Researcher: The target is a nucleoside deaminase from Micrococcaceae.

Target sequence: MWQESDSTAFSLAKSQAQKSFDEGGIPIGSTLVDKRGEIIGTGHNQRVQLADPTAHGEVSCLRNAGLRGNYADCTIFTTLAPCAMCTGAILLFKISRVVVGEATTYTGDLERLREAGVEVVLVDDAECIELMQRFIAENPETWNEDIGEGV

Starting minibinder: GLKITYISMFKDVKFPEDKHIDKEHEIDEENVEEKVIEAVREKFKEEKPGEEIKDAEIVVMQYVKGNKMWVFVVKVESDKDDYLVTVVVEN

Folding the sequences together gives this model.
């Protein structure tokens, strides 16, 4: 369920997505917050910027946030539904709540998260959808490669 | 010193009226709030040249320890719409 304190972290995730787009990269941003709603870290997909196929938004966010002893009370915000790799990271660290900007341009692995007991909040944010649609239209090959559908 | 490194603006704000101002960390920059508001006004004029700002208020000022940066969120009311502007400030 959406909480009023989610607004800042979600806005920052969207800001990160836009920053990635401005850099020519895939516009997916993520933010990690603790149980108090304090932002621990944020990041964006850097596949293009760093030439790194593992640098998805969620992974970059977790890397920037740094080490923690426990993630169970954390929420991760992401502008696009997480792929299988990022879902694995969420489950590995037992992150209990995920706020997802949209699952229109990419379905992600939301069912797997729900089955594991992770709270999934789908915002269905028009701006997240529009930004991804623009990127895919301009860079279909880059997008297909990032989701394992390259040719 | 501290400088504004990124600004982004979004419409359709789902934002509470309560402010969130970080009191556990000190920002060592003279007039940073004024500089943030000025940058927001400039960004707004660039992206919405036909709209007039009615009010601009900092509603979030928070230090992000992992990224070693400050995040400001500014609520902008125009004659057309409400916006949320995120401003990143870092060394």
């Amino acid at each position: 369920m959406w909480q009023e304190s989610d607004s800042t972290a979600f806005s920052l995730a969207k800001s990160q997505a836009q920053k990635s787009f401005d850099e020519g990269g895939i516009p997916i941003g993520s933010t990690l917050v603790d149980k108090r709603g304090e932002i621990i870290g944020t990041g964006h997909n850097q596949r293009v910027q760093l030439a790194d196929p593992t640098a998805h938004g969620e992974v970059s966010c977790l890397r920037n946030a740094g080490l923690r002893g426990n993630y169970a009370d954390c929420t991760i915000f992401t502008t696009l539904a997480p792929c299988a790799m990022c879902t694995g990271a969420i489950l590995l660290f037992k992150i209990s709540r995920v706020v997802v900007g949209e699952a229109t341009t990419y379905t992600g692995d939301l069912e797997r998260l729900r089955e594991a007991g992770v709270e999934v909040v789908l915002v269905d944010d028009a701006e997240c959808i529009e930004l991804m649609q623009r990127f895919i239209a301009e860079n279909p090959e880059t997008w297909n490669e990032d989701i394992g559908e390259g040719v | 010193g501290l400088k504004i490194t990124y600004i982004s603006m979004f419409k359709d704000v789902k934002f509470p009226e309560d402010k969130h101002i970080d009191k556990e960390h000190e920002i060592d920059e003279e007039n940073v709030e004024e500089k943030v508001i000025e940058a927001v006004r400039e960004k707004f004029k660039e992206e919405k040249p036909g709209e007039e700002i009615k009010d601009a208020e900092i509603v979030v000022m928070q230090y992000v320890k992992g990224n070693k940066m400050w995040v400001f969120v500014v609520k902008v009311e125009s004659d057309k719409d409400d916006y949320l502007v995120t401003v990143v400030v870092e060394n």

Modeller: All structures and binding outcomes here are computed, and none has been measured.

Researcher: Do F10I, K11E and Q62T in the binder weaken or strengthen predicted binding?

Modeller: They weaken it. In strand 1, I10 trades the target's E127 for S15, while E11 keeps the backbone hydrogen bond to E127. In strand 2, T62 loses the bond to target E38, probably being too short. The starting design remains the current lead.

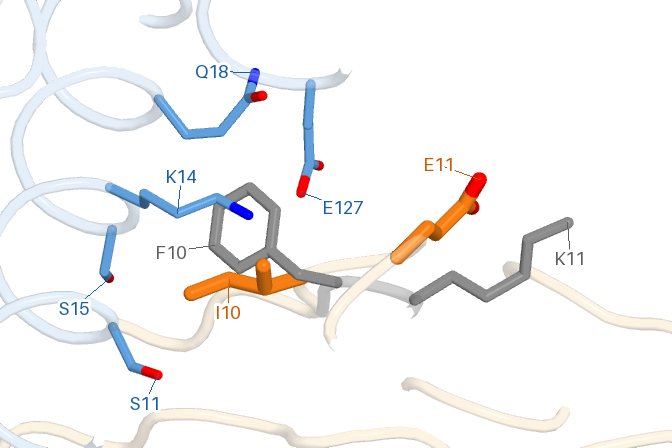
F10I and K11E near target K14, S15 and E127, with old side chains gray, new ones orange and target residues blue. Each close-up shows one of several predicted models, with close polar atoms joined by dashes; a bond that most other predictions lack is treated as absent in the text.

Researcher: Do K14T, F15T and T86Q improve the modelled fit?

Modeller: No, predicted binding worsens. In the loop after strand 1, T14 adds contacts with target W2 and S7, but the smaller T15 only grazes S7. Strand 4's Q86 moves from target S15 to L12. The added hydrogen bonds apparently don't compensate.

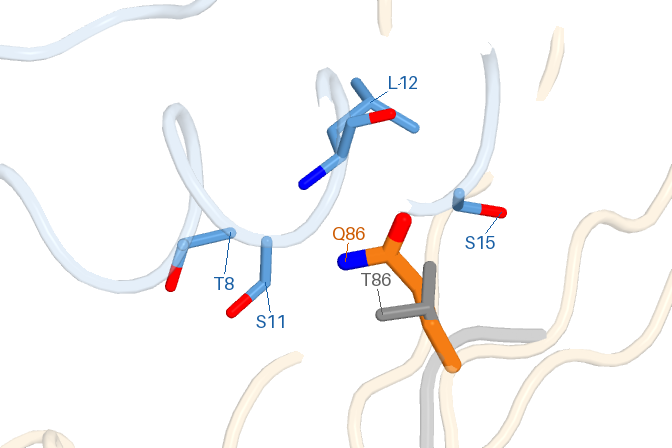
T86Q beside target L12 and S15.

Researcher: Say we introduce K11I, K65M, G66S and L84I. Gain, loss or no real change?

Modeller: A large predicted loss. I11 still holds target E127, and I84 stays marginal. In the loop after strand 2, M65 has no lasting contact and S66 replaces glycine's backbone-to-backbone bond with a different bond to target I40. That turn may need glycine's flexibility.

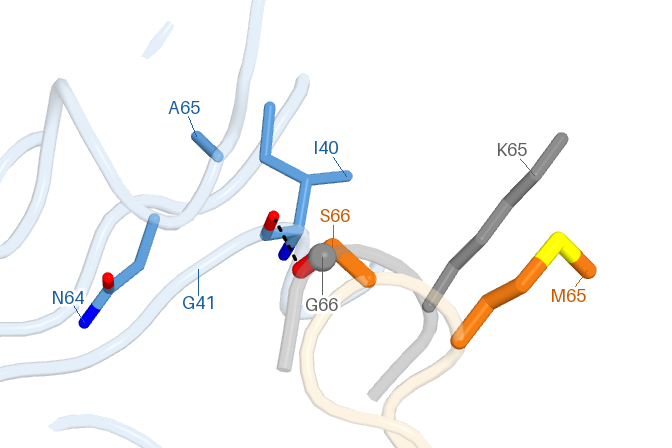
G66S and K65M near target I40 and A65.

Researcher: Do F15G, Q62F, V64I and V71M weaken or strengthen binding?

Modeller: They weaken it sharply in the prediction, leaving no reliable pose. The original residues touch target S7, E38, I39, G41 and L12, so several patches change together and I can't single out a cause.

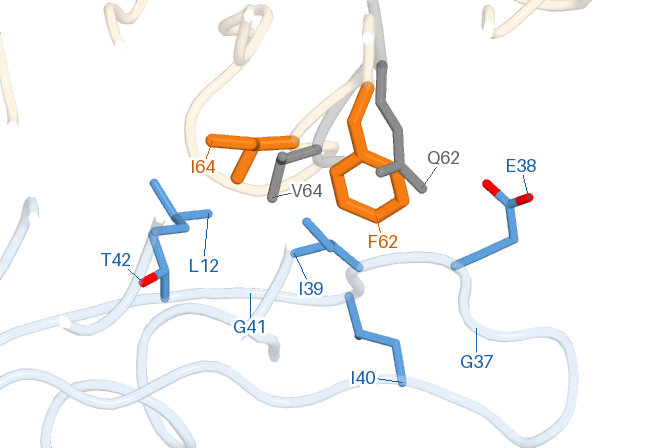
Q62F and V64I overlaid on the earlier pose, near target E38, I39 and G41.

Researcher: Do F10Y, F15P, G66N and E77K improve complementarity?

Modeller: No, predicted binding is much worse. Y10 keeps phenylalanine's partners and K77 stays off the interface. P15 hardly reaches target S7, and N66 leaves target I40 for A65. Binder K11 also loses its backbone bond, suggesting looser anchoring at both ends.

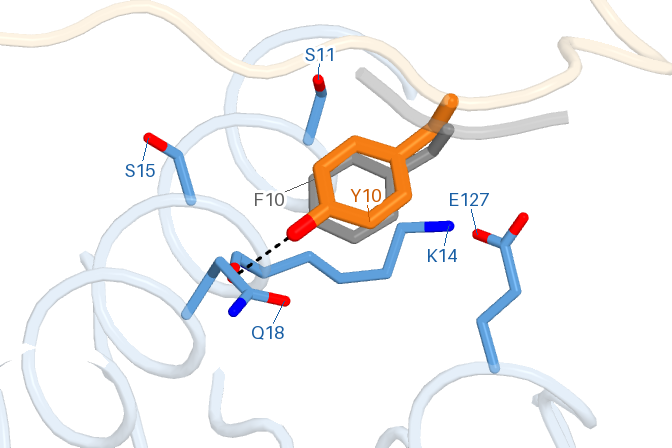
F10Y beside target K14 and E127.

Researcher: Suppose we make Y6F, F10Y, F15M and V71L. Gain or loss?

Modeller: A large computed loss, with a shifted pose. Strand 1's Y6 packs against target Q18 and K19 and hydrogen-bonds to their backbones and D22. F6 keeps none of this, plausibly for lack of the hydroxyl. M15 disengages, while Y10 and L71 slide to target S7 and T8.

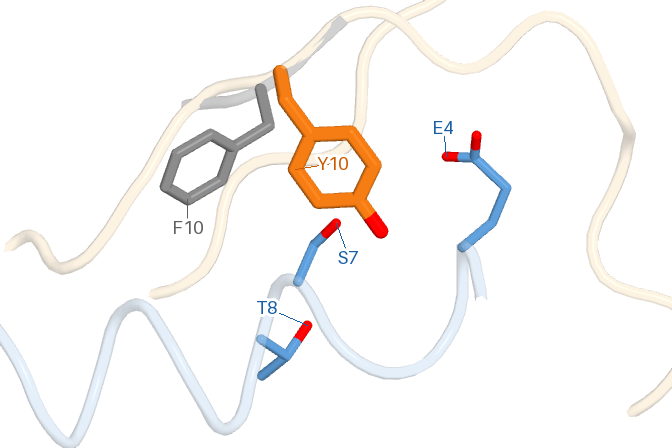
F10Y near target S7, with the old binder overlaid on the new pose.

Researcher: Would H20Y, Y63M, K65N and N67Y weaken or strengthen binding?

Modeller: Weaken it greatly, by prediction. Y20 gains packing on target E38 and N65 bonds to target T42, but M63 and Y67 make no stable contact. The original bonds from binder G66 and N67 both vanish, so the turn seems to be displaced.

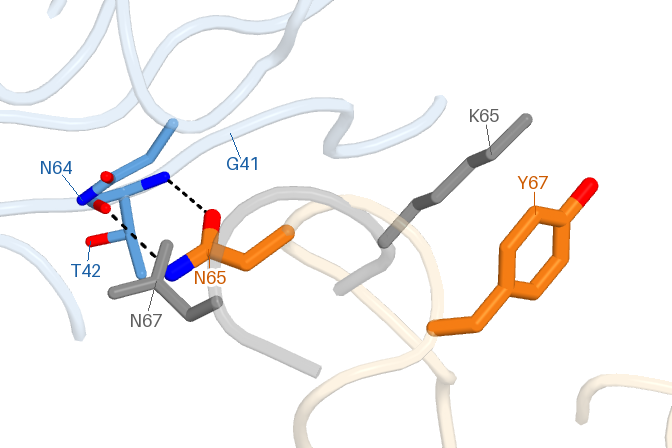
K65N and N67Y near target T42 and N64, with the old binder overlaid on the new pose.

Researcher: Do G66I, M69V and V73L make a better interface?

Modeller: No, modelled binding falls steeply. In strand 3, L73 gains target S7 and T8 while V69 loses L12. I66 rests against target I40 without the backbone bond, and a branched side chain probably suits this turn poorly.

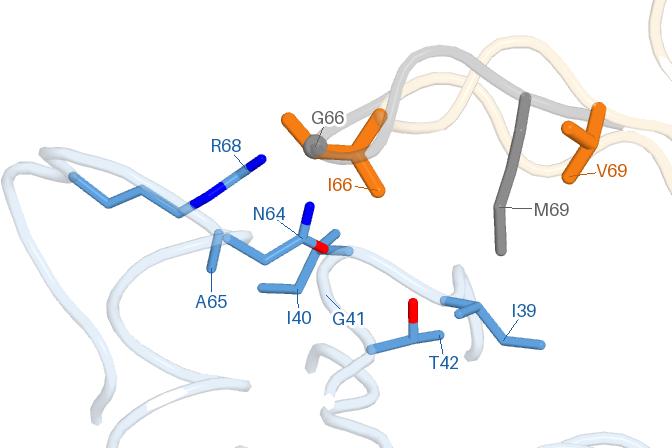
G66I and M69V near target I39 and I40.

Researcher: Say we engineer in F10I, H20F, V64A and G66D. Gain or loss?

Modeller: A large predicted loss, without a trustworthy pose. The design shrinks side chains facing target K14 and I39 and replaces the turn's glycine, but there are no new contacts to interpret.

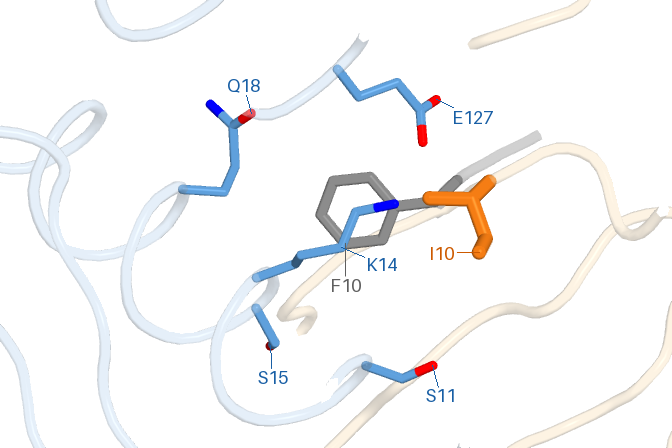
F10I overlaid on the earlier pose, near target K14 and E127.

Researcher: Do Y6W, F10W and K14N weaken or strengthen binding?

Modeller: They're expected to weaken it. Both tryptophans pack broadly along the target's helix, but W6 swaps tyrosine's hydrogen bonds for one to S15, and N14 loses the backbone bond to target S7. Larger rings apparently don't replace those bonds.

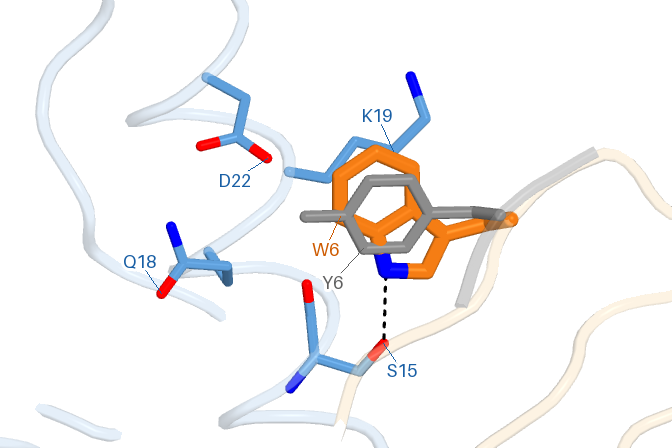
Y6W beside target S15, Q18, K19 and D22.

Researcher: Do Y6F, F10P, N67K and L84A improve the fit?

Modeller: No, predicted binding is far worse, and no dependable pose emerges. Proline could disrupt strand 1, and the groups bonding to target D22 and T42 are replaced, though these explanations are only inferences.

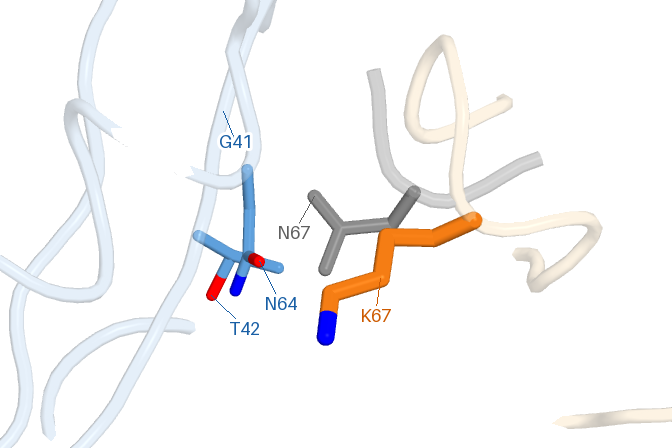
N67K near target T42.

Researcher: With Y6H, Q62Y, V64T and G66E, is there a gain or a loss?

Modeller: A heavy computed loss, with the placement uncertain. The changes alter hydrogen-bonding partners of target D22, E38 and I40 together, so blame can't be assigned.

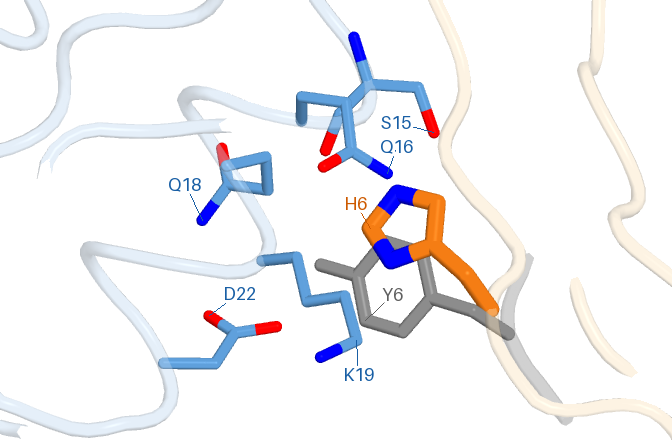
Y6H overlaid on the earlier pose, near target Q18, K19 and D22.

Researcher: Do Y6Q, F10D, Q62R and V71I weaken or strengthen binding?

Modeller: The prediction is weaker binding. Q6 bonds to target S15 and Q16 instead of D22. D10 forms a salt bridge with target K14 but sits near the like-charged E127, which may offset it. R62 and I71 retain packing on target I39 and L12.

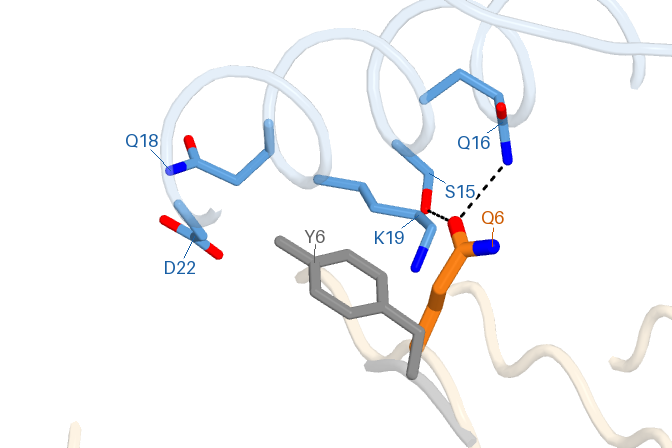
Y6Q near target S15, Q16 and K19.

Researcher: Do Y6D, K11H, K65E and T86H improve complementarity?

Modeller: No, expected binding drops sharply. H86 packs against target T8, S11 and L12, but E65 is disengaged, H11 loses the bond to target E127, and D6 only brushes S15. Aspartate seems a poor substitute for a long ring beside the acidic D22.

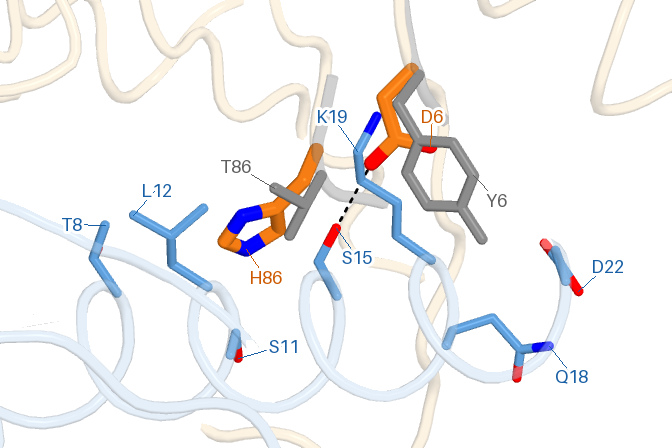
Y6D and T86H along the target helix from T8 to D22.

Researcher: Say we try K14F, F15D, Q62M and V64N. Gain or loss?

Modeller: A large predicted loss, and the binder shifts. M62 and N64 find contacts along target I39 to T42, but F14 has no stable partner and D15 scarcely meets target S7. Binder Y6 loses its bonds to the target backbone, which may outweigh the gains.

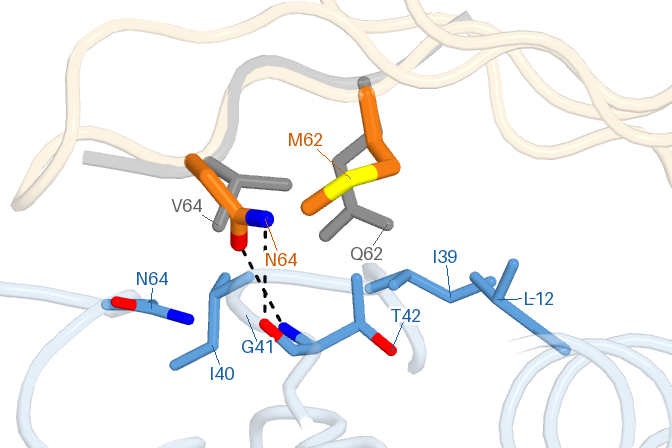
Q62M and V64N near target I39 to T42, with the old binder overlaid on the new pose.

Researcher: Do F10I, P16S and G66S weaken or strengthen binding?

Modeller: They weaken it greatly in the model, which finds no convincing pose. The original residues contact target K14, E127, E4 and I40, and the contacts can't tell us which matters most. The starting design is still the current lead.

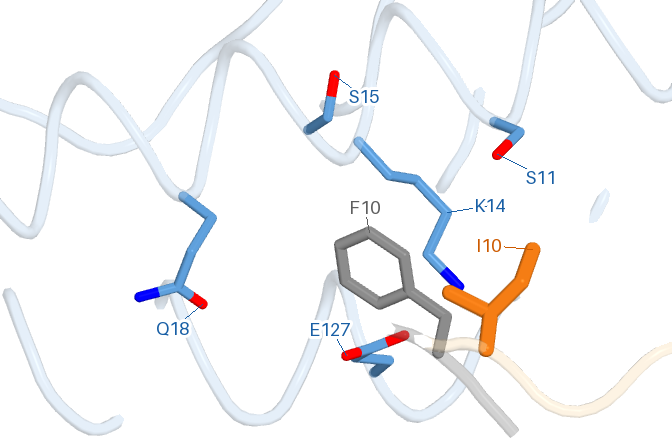
F10I near target K14 and E127.

Researcher: Do K14F, P16V, D18E and V60F improve the interface?

Modeller: Yes, predicted binding improves, and this becomes the current lead. Loop residue F14 trades a backbone bond for packing against target W2, S7, F10 and V123. Strand 2's F60 keeps target T8 and also reaches I39. Burying these hydrophobic surfaces probably outweighs V16 leaving target E4 and E18 bringing a like charge near it. K14F makes no stable contact in the earlier shifted design, so any benefit depends on context.

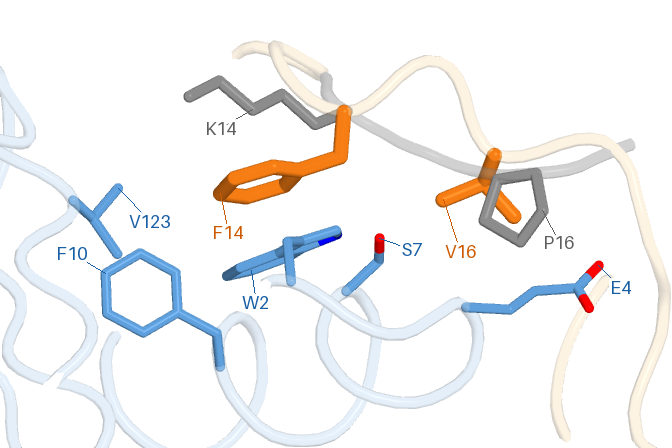
K14F and P16V near target W2, E4, S7, F10 and V123.

Researcher: Suppose we add M9I, V73I and T86V to that lead. Gain or loss?

Modeller: A predicted gain, so these changes are kept. I9 stays off the interface and I73 maintains packing on target T8. V86 adds target S11 to the L12 and S15 that threonine touches in the lead. Replacing a hydroxyl with a methyl plausibly suits the surface around L12, although no design isolates it.

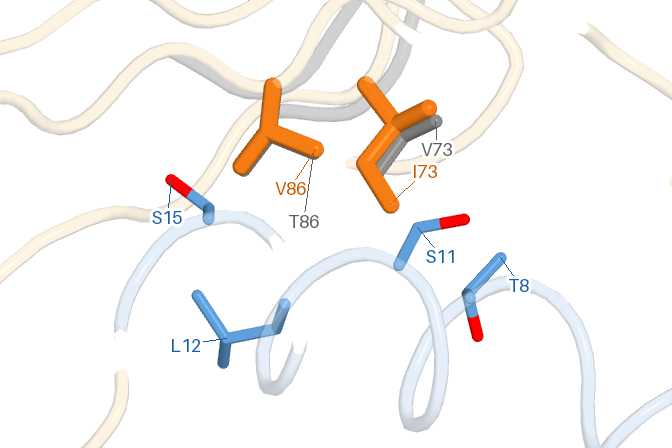
T86V and V73I beside target T8, S11, L12 and S15.

Researcher: Which design is best overall?

Modeller: That last one, which is predicted to bind far better than the start and has a confident pose. It carries M9I, K14F, P16V, D18E, V60F, V73I and T86V.

Final sequence: GLKITYISIFKDVFFVEEKHIDKEHEIDEENVEEKVIEAVREKFKEEKPGEEIKDAEIVFMQYVKGNKMWVFIVKVESDKDDYLVVVVVEN

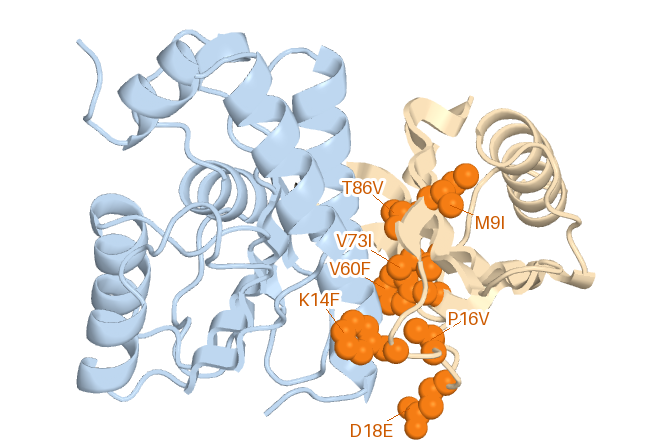
The final complex, with the target pale blue, the binder pale orange and changed side chains as orange spheres.

Researcher: What does this target want from a binder?

Modeller: The predictions favor hydrophobic packing held in place by specific hydrogen bonds, though every change comes in a group. They favor phenylalanine at binder position 14 against target W2 and V123, at 60 against T8 and I39, and at 10 against K14 and E127. Branched nonpolar residues at 71, 73 and 86 cover the target helix from T8 to S15, and V64 rests on I39.

For hydrogen bonds, keep the binder's Y6 facing target Q18, K19 and D22, S8 facing S15, and the backbone at 11 facing E127. Keep Q62, G66 and N67 along target E38 to T42. Avoid replacing Y6, F10 or F15, and especially G66: every design that gives it a side chain is predicted to bind far worse.